Side-chain replacements in an antibody Fv against a Spirochaeta aurantia protein

A site that combines arginines, exposed backbone and a small nonpolar helix face asks a binder to accommodate charge, satisfy hydrogen bonds and bury hydrophobic surface within a short distance. The site here lay on the uncharacterized 12.7 kDa protein from the trpE 5' region of Spirochaeta aurantia. All structures and binding changes were computed, and none was measured.

Target sequence: MATDASYAAFVVDQAGPRLRVRVGRMFGEYALYVDEKVVGFLCDNRTLLKPTDAGREFFENPEIGHPYPGAKDYWVADDVVEEAPRFQDLLRVTAAALPAPKPRKAKTKTPGAQP

Starting Fv: VH: EVQLVESGGGLVQPGGSLRLSCAASGFTLSRYEMNWVRQAPGKGLEWVGEIGPGEDPITTHYAESVKGRFTISRDDSKNSLYLQMNSLKTEDTAVYYCARIDMVIRNPAGGKPKDEPWGQGTTVTVSS VL: DIVMTQTPLSLSVTPGQPASISCKSSQSLQLLPNLNMVNWVLQKPGQSPQRLIYEASNRDSGVPDRFSGSGSGTDFTLKISRVEAEDVGVYYCMQNIFPLTFGQGTKLEIK

Modelled complex:
């Protein structure tokens, strides 16, 4: 199944103006980024977020979803997305709990041989 | 000042190869989607392909007419974009533009660009 | 891919008269209630393309207010209230959802 561009736009809009938010295209679905960290995925028009201790209190009994076969457990956050201030807080604490993205090594991009 | 400058165009025989370059200044090229767009003589604008913002993974997409023959790449240390064109056909004759046309869904804080710079173009002629 | 159909393909206009260009898409370009992913681009003779209007109705910096964009969903219009000599060139509508596609272009000439 796939995720509509309009759904992705809706999720990014619900994330508000203060966090640095974007999506990335991924085989008809999307990865969701906050501060360039992958915080989750948009799959089948649903929002799946990485579980974190800080994020747990945003759910009473979180439904589990998987963005692809073999993936770890993710929390389905569709109800939280509908409440923009709550979604923004969840995104903020989730991103804060995840490690910073690694700097790209100079040689991994341009080792002197160009394609 | 934001600038894009294409180079590497020229005359080439059918079946040949050519590599175009696009040097960017005034912005970090890898933070944005970059596109190649071409215009055959007397014709309209045609999308060739794009390279996504490049942390991990680096993604590329191509128009069906060039898929398998053309390859887009980027050298972040030189802030430059490239188009490798192989198995050229007479139908590939065009002016080739690089452009920062961002199709990434992002909020304003996520770095949505306000402008859309295009280069001046470089001419490729594929003829016997 | 999203097909962009532009009409007319050619316009010849007396200076000071209005001009109107239509663009229709094969799919909705509306991502949000007030967000339509269509741009208008002008290519003046001998120059590279330059964006005039983004997100259906927003003028880029430096674009005269005689240019206006409107529409939503699948139907979009560019209007020039009073055409001037400097407005000659080819106008393209362009959608930037994914992948990038262009209308056929409308050549504007002064009569």
């Amino acid at each position: 199944m796939a995720t509509d561009a309009s759904y992705a736009a809706f999720v990014v809009d619900q994330a508000g103006p203060r966090l640095r938010v974007r999506v990335g295209r991924m085989f008809g679905e999307y990865a969701l980024y906050v501060d360039e960290k992958v915080v989750g995925f948009l799959c089948d028009n649903r929002t799946l977020l990485k579980p974190t201790d800080a994020g747990r209190e945003f759910f009473e009994n979180p439904e589990i979803g998987h963005p692809y076969p073999g993936a770890k457990d993710y929390w389905v956050a569709d109800d939280v997305v509908e409440e923009a201030p709550r979604f923004q807080d969840l995104l903020r604490v989730t991103a804060a709990a995840l490690p910073a993205p690694k700097p790209r090594k100079a040689k991994t991009k341009t080792p002197g041989a160009q394609p | 000042e934001v600038q894009l400058v294409e180079s590497g165009g020229g005359l080439v025989q059918p079946g040949g190869s050519l590599r175009l370059s696009c040097a960017a200044s005034g912005f970090t090229l890898s933070r944005y989607e970059m596109n190649w767009v071409r215009q055959a003589p007397g014709k309209g604008l045609e999308w060739v392909g794009e390279i996504g913002p490049g942390e991990d993974p680096i993604t590329t997409h191509y128009a069906e007419s060039v898929k398998g023959r053309f390859t887009i790449s980027r050298d972040d240390s030189k802030n430059s974009l490239y188009l490798q064109m192989n198995s050229l056909k007479t139908e590939d004759t065009a002016v080739y533009y690089c452009a920062r046309i961002d199709m990434v869904i992002r909020n304003p804080a996520g770095g949505k660009p306000k402008d859309e710079p295009w280069g001046q173009g470089t001419t490729v002629t594929v003829s016997s | 891919d999203i097909v962009m159909t532009q009409t007319p393909l050619s316009l010849s206009v007396t200076p000071g008269q209005p001009a109107s260009i239509s663009c229709k898409s094969s799919q909705s370009l509306q991502l949000l209630p007030n967000l339509n992913m269509v741009n208008w681009v002008l290519q003046k003779p001998g120059q590279s393309p330059q964006r005039l209007i983004y997100e259906a109705s927003n003028r880029d910096s430096g674009v005269p207010d005689r240019f206006s964009g409107s529409g939503s969903g699948t139907d979009f219009t560019l209007k020039i209230s009073r055409v001037e000599a400097e407005d000659v060139g080819v106008y393209y509508c362009m959608q930037n959802i994914f992948p990038l596609t262009f209308g056929q272009g409308t050549k504007l000439e002064i009569k």

Residues are numbered sequentially along each chain, not by an antibody scheme. In the starting model, heavy-chain CDR-H3 paired with the target strand at V21 and V23, heavy-chain E33 and E50 formed salt bridges with target R25, and light-chain L31 and L32 lay against the helix. Each mutant was built from and compared with the best design so far, called the template.

(1) Heavy-chain M103→F replaced a CDR-H3 methionine that grazed target R25. The modelled interaction got stronger, and the mutant became the template. The phenylalanine packed against target R25 and Y30, and in a shifted pose the backbones of light-chain N96 and I97 hydrogen-bonded to that arginine. A flat, rigid ring probably supported these planar target groups better than flexible methionine.

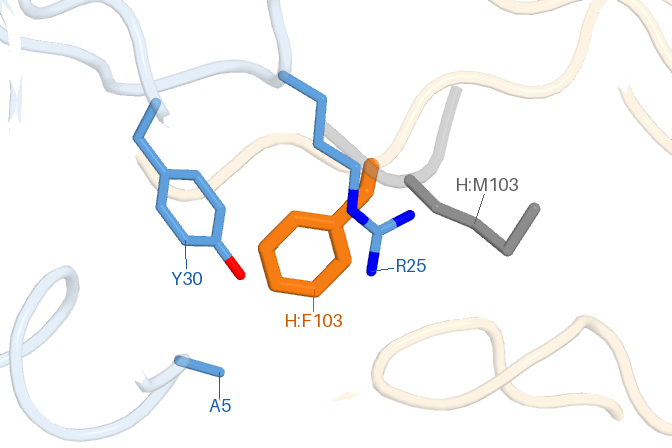
Heavy-chain M103→F, with the old binder laid onto the new pose, the old side chain gray, the new one orange and target A5, R25 and Y30 blue. Only one of the repeated predictions is pictured each time, with dashes for its possible hydrogen bonds; the description keeps to bonds found in a majority of the models.

(2) Heavy-chain N107→T and A109→G altered an asparagine that hydrogen-bonded to the backbone of target G16, L19 and V21, and an alanine resting on target R20. The pair was expected to hurt. The pose shifted, threonine kept those bonds except the one to G16, and glycine scarcely reached R20. Reduced packing or a looser loop may have contributed, but the effects were not separated.

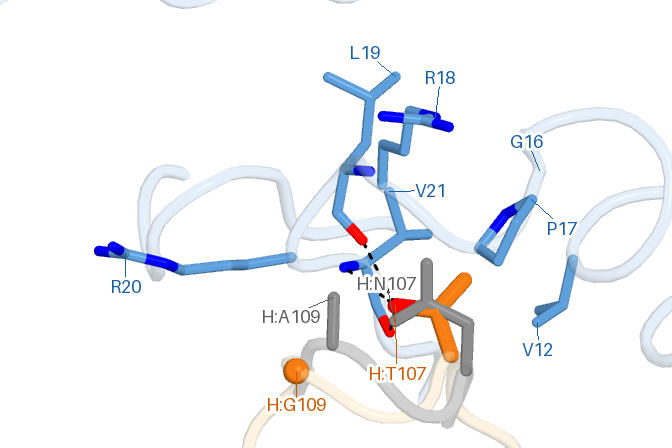
Heavy-chain N107→T and A109→G beside target G16 through V21.

(3) Heavy-chain P57→V, T59→R and F103→L were combined with light-chain L32→H. On the target, the proline had contacted F27, the threonine had brushed F27 and G28, the phenylalanine had covered R25 and Y30, and the leucine had met A9 and D13. The modelled interaction weakened. Heavy-chain L103 kept the ring's partners and R59 bonded to the target F27 backbone, but light-chain H32 barely met the helix and heavy-chain I105 lost target A8 and V12. Poorer helix packing possibly outweighed the gains.

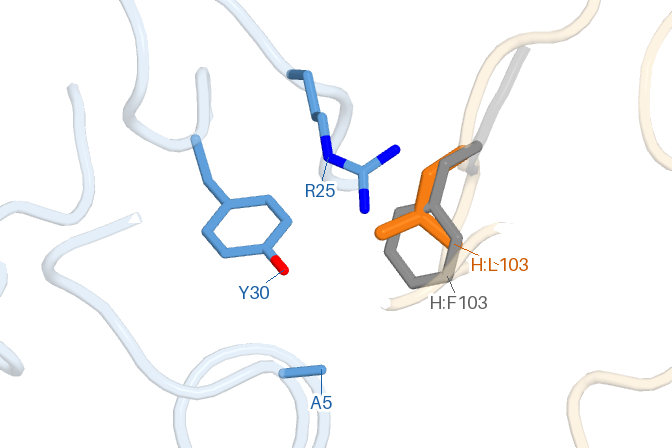
Heavy-chain F103→L beside target A5, R25 and Y30.

(4) Heavy-chain R31→W, F103→G, R106→I and N107→Y changed residues that lay, respectively, near target K107, against R25 and Y30, against R22, and along the G16, L19 and V21 backbone. The modelled interaction became far weaker. The Fv could not be placed reliably, so no new contacts could be read. Removing one ring while forcing another into a tight polar site may have disrupted CDR-H3.

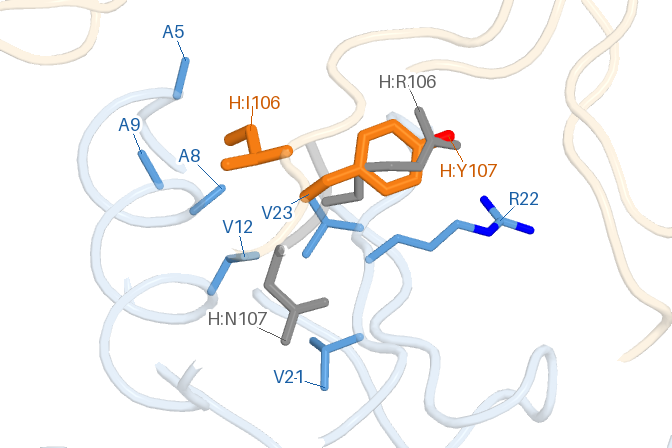
Heavy-chain R106→I and N107→Y with target residues including V12, V21, R22 and V23.

(5) Heavy-chain N107→T and A109→G returned alongside G110→Y and P113→N. Of the added positions, the glycine had skimmed target R20 and the proline had no stable contact. This set was expected to hurt. Tyrosine spread over target R20 through R22 and hydrogen-bonded to E36, while threonine again missed target G16. The added surface apparently did not offset the other changes to the loop.

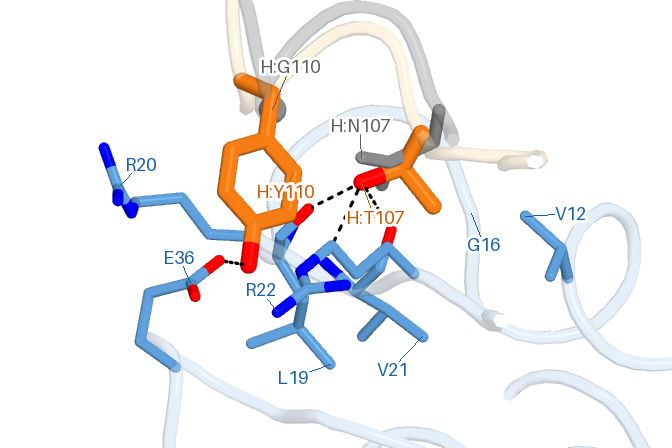
Heavy-chain N107→T and G110→Y near target G16, L19, R20, V21, R22 and E36.

(6) Light-chain L31→V shortened a CDR-L1 side chain lying on target A5 and A9. A weaker modelled interaction resulted. Valine kept both partners, but light-chain L32 lost target D13 and heavy-chain I105 lost its packing against target V23. Leucine's longer reach probably seated the loops better against this alanine-rich surface.

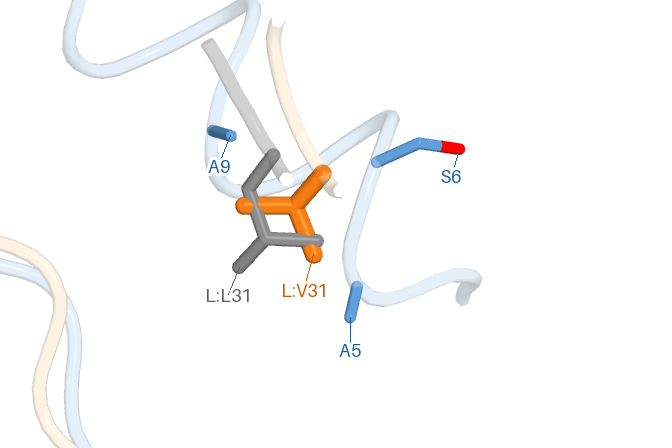
Light-chain L31→V beside target A5, S6 and A9.

(7) Heavy-chain F103→E and A109→E put acids in place of the ring on target R25 and Y30 and the methyl group on target R20. Together they were expected to hurt greatly. Both glutamates kept those neighbours, and the first hydrogen-bonded to Y30, but helix contacts and the light-chain N96 backbone bond to R25 were lost. Neither formed a salt bridge, so the cost of partly burying their charges may have gone unrepaid.

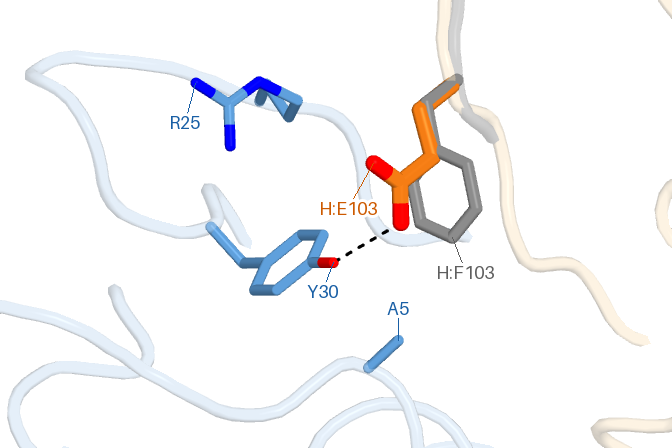
Heavy-chain F103→E with target A5, R25 and Y30.

(8) Light-chain N36→H changed a CDR-L1 residue with no persistent target contact. The modelled interaction was essentially unchanged, and the template was retained. Histidine did not engage the target either, consistent with a position outside the interface.

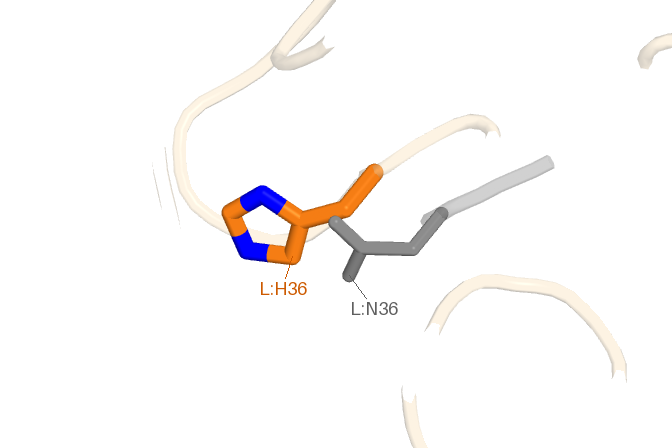
Light-chain N36→H, with no target residue close enough to draw.

(9) Heavy-chain V104→Y and R106→W replaced two CDR-H3 residues that lay against target R22. The modelled interaction got much weaker. Both rings still met R22 and the tyrosine reached target G24, while heavy-chain E33 stopped packing against target R25. The contacts did not explain so large a loss, although crowding along the paired strand was plausible.

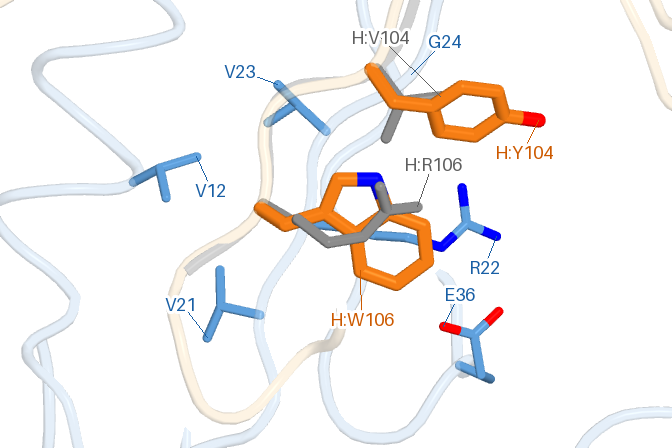
Heavy-chain V104→Y and R106→W near target V21 through G24 and E36.

(10) Heavy-chain R31→I and N107→M removed a positive charge near target K107 and the amide that bonded to the target G16, L19 and V21 backbone. The replacements were expected to hurt. In a shifted pose, isoleucine reached target R22, Y33 and E36, methionine touched only target R20, and heavy-chain F103 left target R25. Methionine cannot reproduce the amide's hydrogen bonds, which may have let the loop slip.

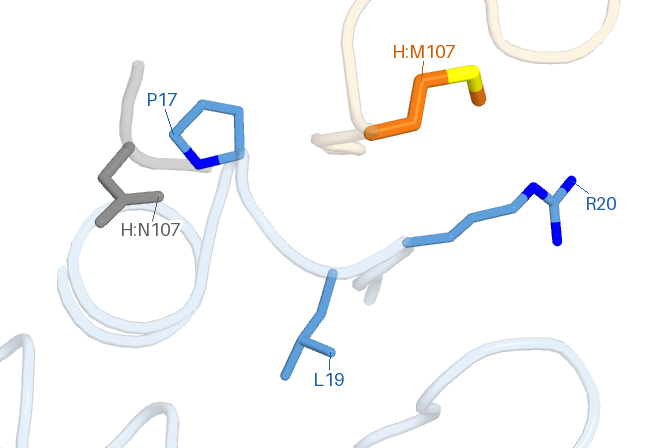
Heavy-chain N107→M near target P17, L19 and R20, with the old binder laid onto the new pose.

(11) Heavy-chain R106→I and A109→W altered residues resting on target R22 and R20, respectively. The modelled interaction weakened sharply. Both contacts persisted and tryptophan added target L19, but packing was lost between heavy-chain I105 and target V23 and between light-chain L32 and target D13. Branching or bulk may have unseated the neighbouring residues.

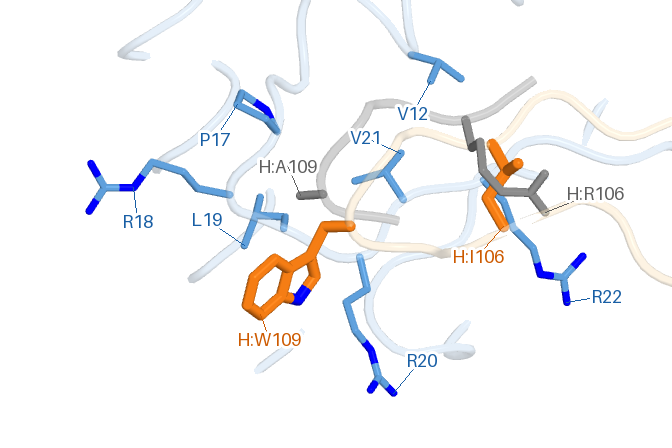
Heavy-chain R106→I and A109→W beside target P17 through R22.

(12) Heavy-chain P53→Y and F103→I replaced a CDR-H2 proline loosely touching target R25 through F27 and the ring on target R25 and Y30. This pair was expected to hurt severely. Tyrosine made only glancing contacts, isoleucine missed Y30, and heavy-chain E33 lost its salt bridge to R25, although heavy-chain E50 gained one. The pocket around this arginine was probably distorted.

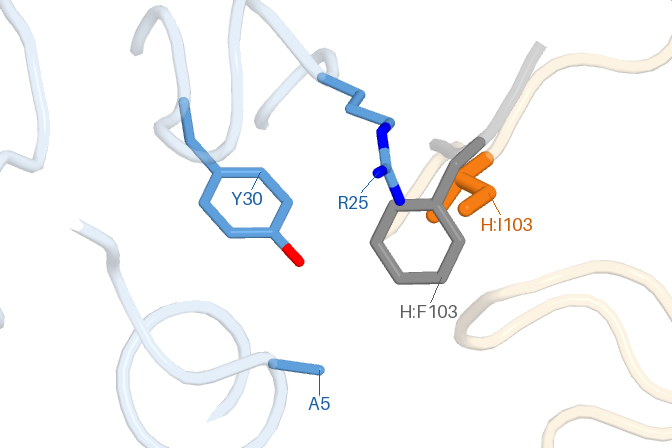
Heavy-chain F103→I near target A5, R25 and Y30.

(13) Heavy-chain R31→K and D102→E conserved the charges of an arginine near target K107 and an aspartate without a regular target partner. The modelled interaction got slightly stronger, and both replacements entered the template. Heavy-chain K31 packed against target R104 and made a backbone hydrogen bond with it, while the glutamate formed a salt bridge to the same residue. Its extra methylene may have supplied the reach, though neither replacement was tested alone.

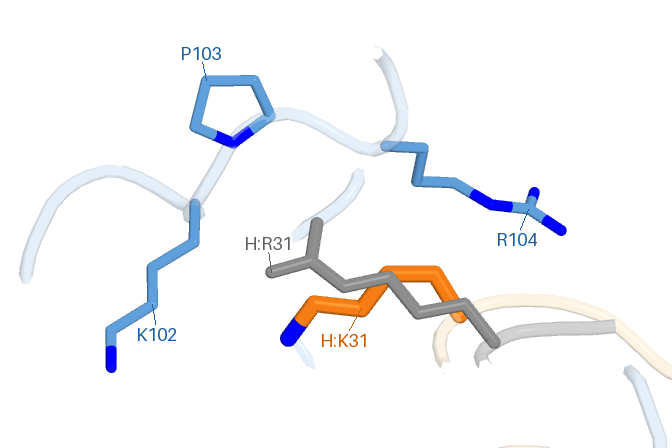
Heavy-chain R31→K beside target K102, P103 and R104.

(14) Heavy-chain P57→I, G110→Y and K114→E were combined with light-chain F98→E. The proline had lain on target F27 and Y68, and the others had grazed target R20, R104 and R25, respectively. The set was expected to help slightly and was carried forward. Isoleucine kept the proline's partners, tyrosine met target R22, and light-chain E98 remained peripheral. Heavy-chain E114 formed a salt bridge with target R104, making that charge reversal a plausible but unproven contributor.

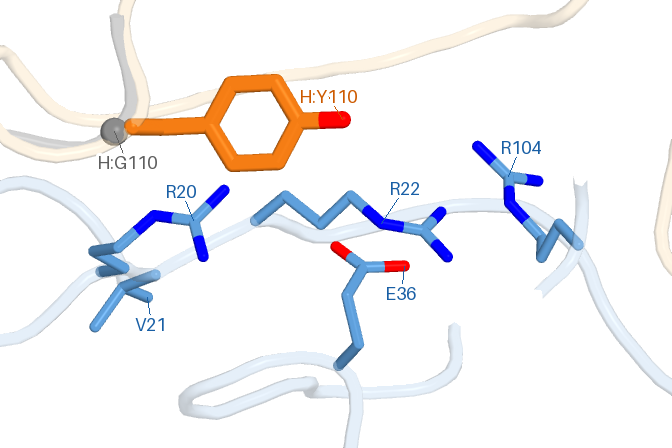
Heavy-chain G110→Y with target R20, V21, R22, E36 and R104.

(15) Heavy-chain K31→Q, Y32→D and N107→M accompanied light-chain N96→D. The first two residues had contacted target R104, the third had bonded to the target backbone around V21, and the last to target R25. A far weaker modelled interaction followed. Heavy-chain D32 gained a salt bridge to R104 as heavy-chain E102 lost its own, and both former asparagine positions kept only their backbone hydrogen bonds. Exchanging one bridge for another probably did little to repay the lost side-chain bonds.

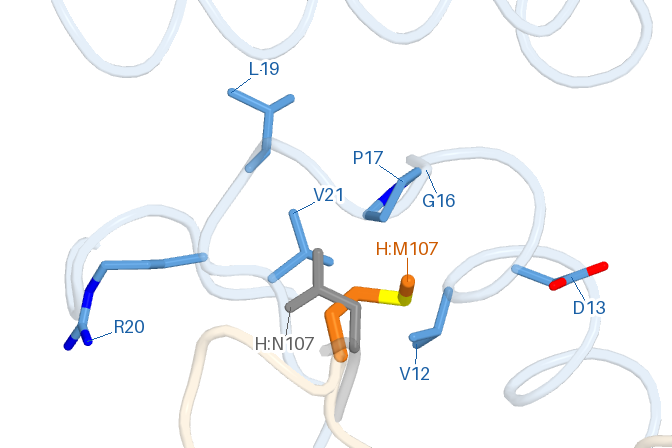
Heavy-chain N107→M near target V12, G16, P17, L19 and V21.

(16) Heavy-chain Y110→S removed a ring that lay on target R22. It was expected neither to help nor to hurt, and the template kept tyrosine. Serine hydrogen-bonded to the target V21 backbone instead, suggesting that the ring contributed little or that the new bond compensated.

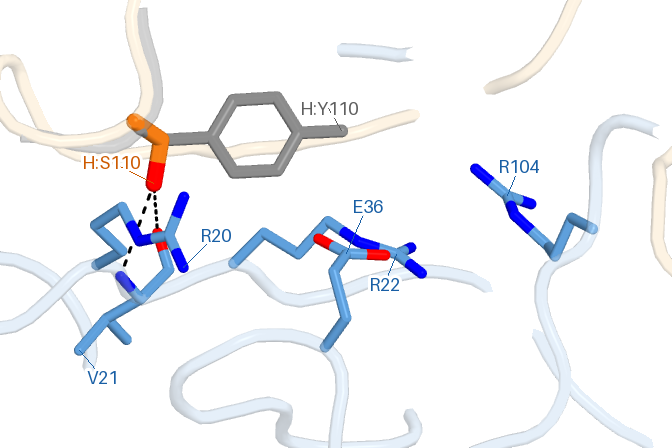
Heavy-chain Y110→S with target R20, V21, R22, E36 and R104.

(17) Light-chain N96→L replaced a CDR-L3 asparagine that bonded to target R25 through both backbone and side chain. The modelled interaction held about steady, and the template stood. Leucine only brushed R25, so those bonds appeared dispensable, perhaps because heavy-chain residues still held the arginine.

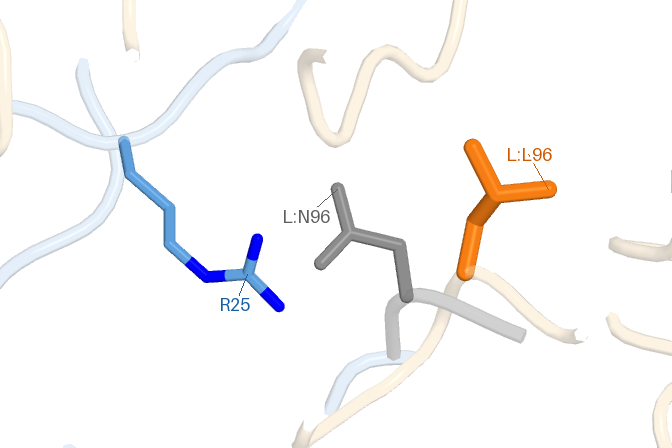
Light-chain N96→L beside target R25.

(18) Heavy-chain E33→D and R106→H shortened an acid salt-bridged to target R25 and replaced an arginine lying against target R22. The modelled interaction became slightly weaker. Histidine maintained the R22 contact, whereas aspartate lost the bridge, probably because it was too short.

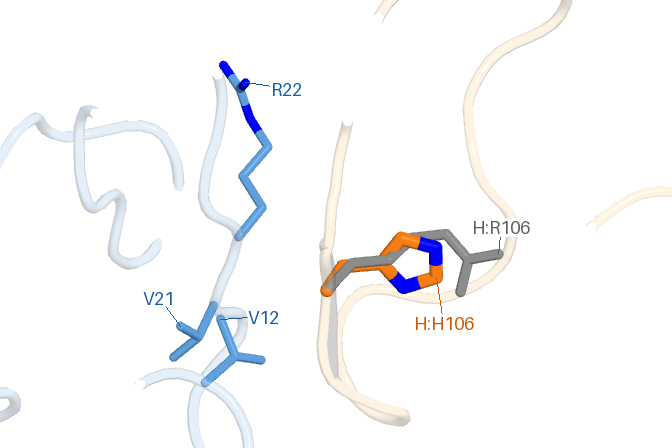
Heavy-chain R106→H beside target V12, V21 and R22.

(19) Heavy-chain N107→T and P113→I were joined by light-chain L32→S and N96→L. The old residues had, in order, bonded to the target G16, L19 and V21 backbone, made no lasting contact, rested on target A9 and bonded to target R25. The modelled interaction stayed about the same, and the mutant was not adopted. Threonine kept the L19 and V21 bonds, serine skimmed target D13, and leucine kept a backbone bond to R25. The G16 bond thus seemed inessential here, hinting that heavy-chain A109→G contributed to the losses in mutants 2 and 5, although their template differed.

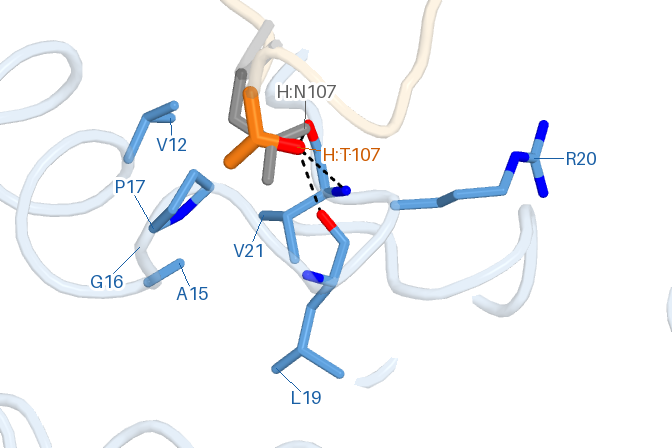
Heavy-chain N107→T near target G16, P17, L19, R20 and V21.

Mutant 14 was the best design overall, with a modelled interaction far stronger than that of the starting Fv and a confidently predicted interface. It carried heavy-chain R31→K, P57→I, D102→E, M103→F, G110→Y and K114→E, plus light-chain F98→E.

Final Fv: VH: EVQLVESGGGLVQPGGSLRLSCAASGFTLSKYEMNWVRQAPGKGLEWVGEIGPGEDIITTHYAESVKGRFTISRDDSKNSLYLQMNSLKTEDTAVYYCARIEFVIRNPAYGKPEDEPWGQGTTVTVSS VL: DIVMTQTPLSLSVTPGQPASISCKSSQSLQLLPNLNMVNWVLQKPGQSPQRLIYEASNRDSGVPDRFSGSGSGTDFTLKISRVEAEDVGVYYCMQNIEPLTFGQGTKLEIK

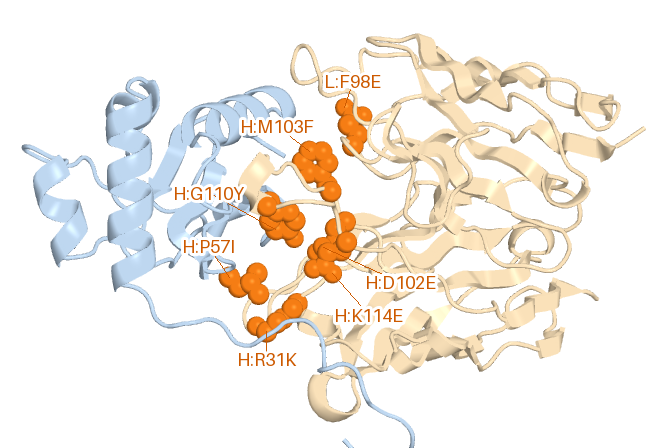
The final complex, with the target pale blue, the binder pale orange and side chains that differ from the start as orange spheres.

The predictions favored a binder that paired CDR-H3 with the target strand and surrounded the arginines nearby. Target R25 was best served by phenylalanine at heavy-chain 103, the only gain traced to a single replacement, with glutamates at heavy-chain 33 and 50. Target R104 was matched by glutamates at heavy-chain 102 and 114. Heavy-chain 107 favored a small side chain able to hydrogen-bond to backbone, namely asparagine or, in one setting, threonine. The helix was covered by aliphatic residues, notably heavy-chain I105 and light-chain L31. Light-chain 36 and 96 and heavy-chain 110 tolerated change.

The predictions disfavored shortening light-chain L31. They also disfavored mutants that removed the ring at heavy-chain 103, put methionine or tyrosine at 107, put large aromatics at 104 and 106, or replaced the alanine at 109, although that evidence came from combined replacements. Acids were not favored merely because the site was basic, and appeared most useful where they could reach an arginine to form a salt bridge without displacing good packing.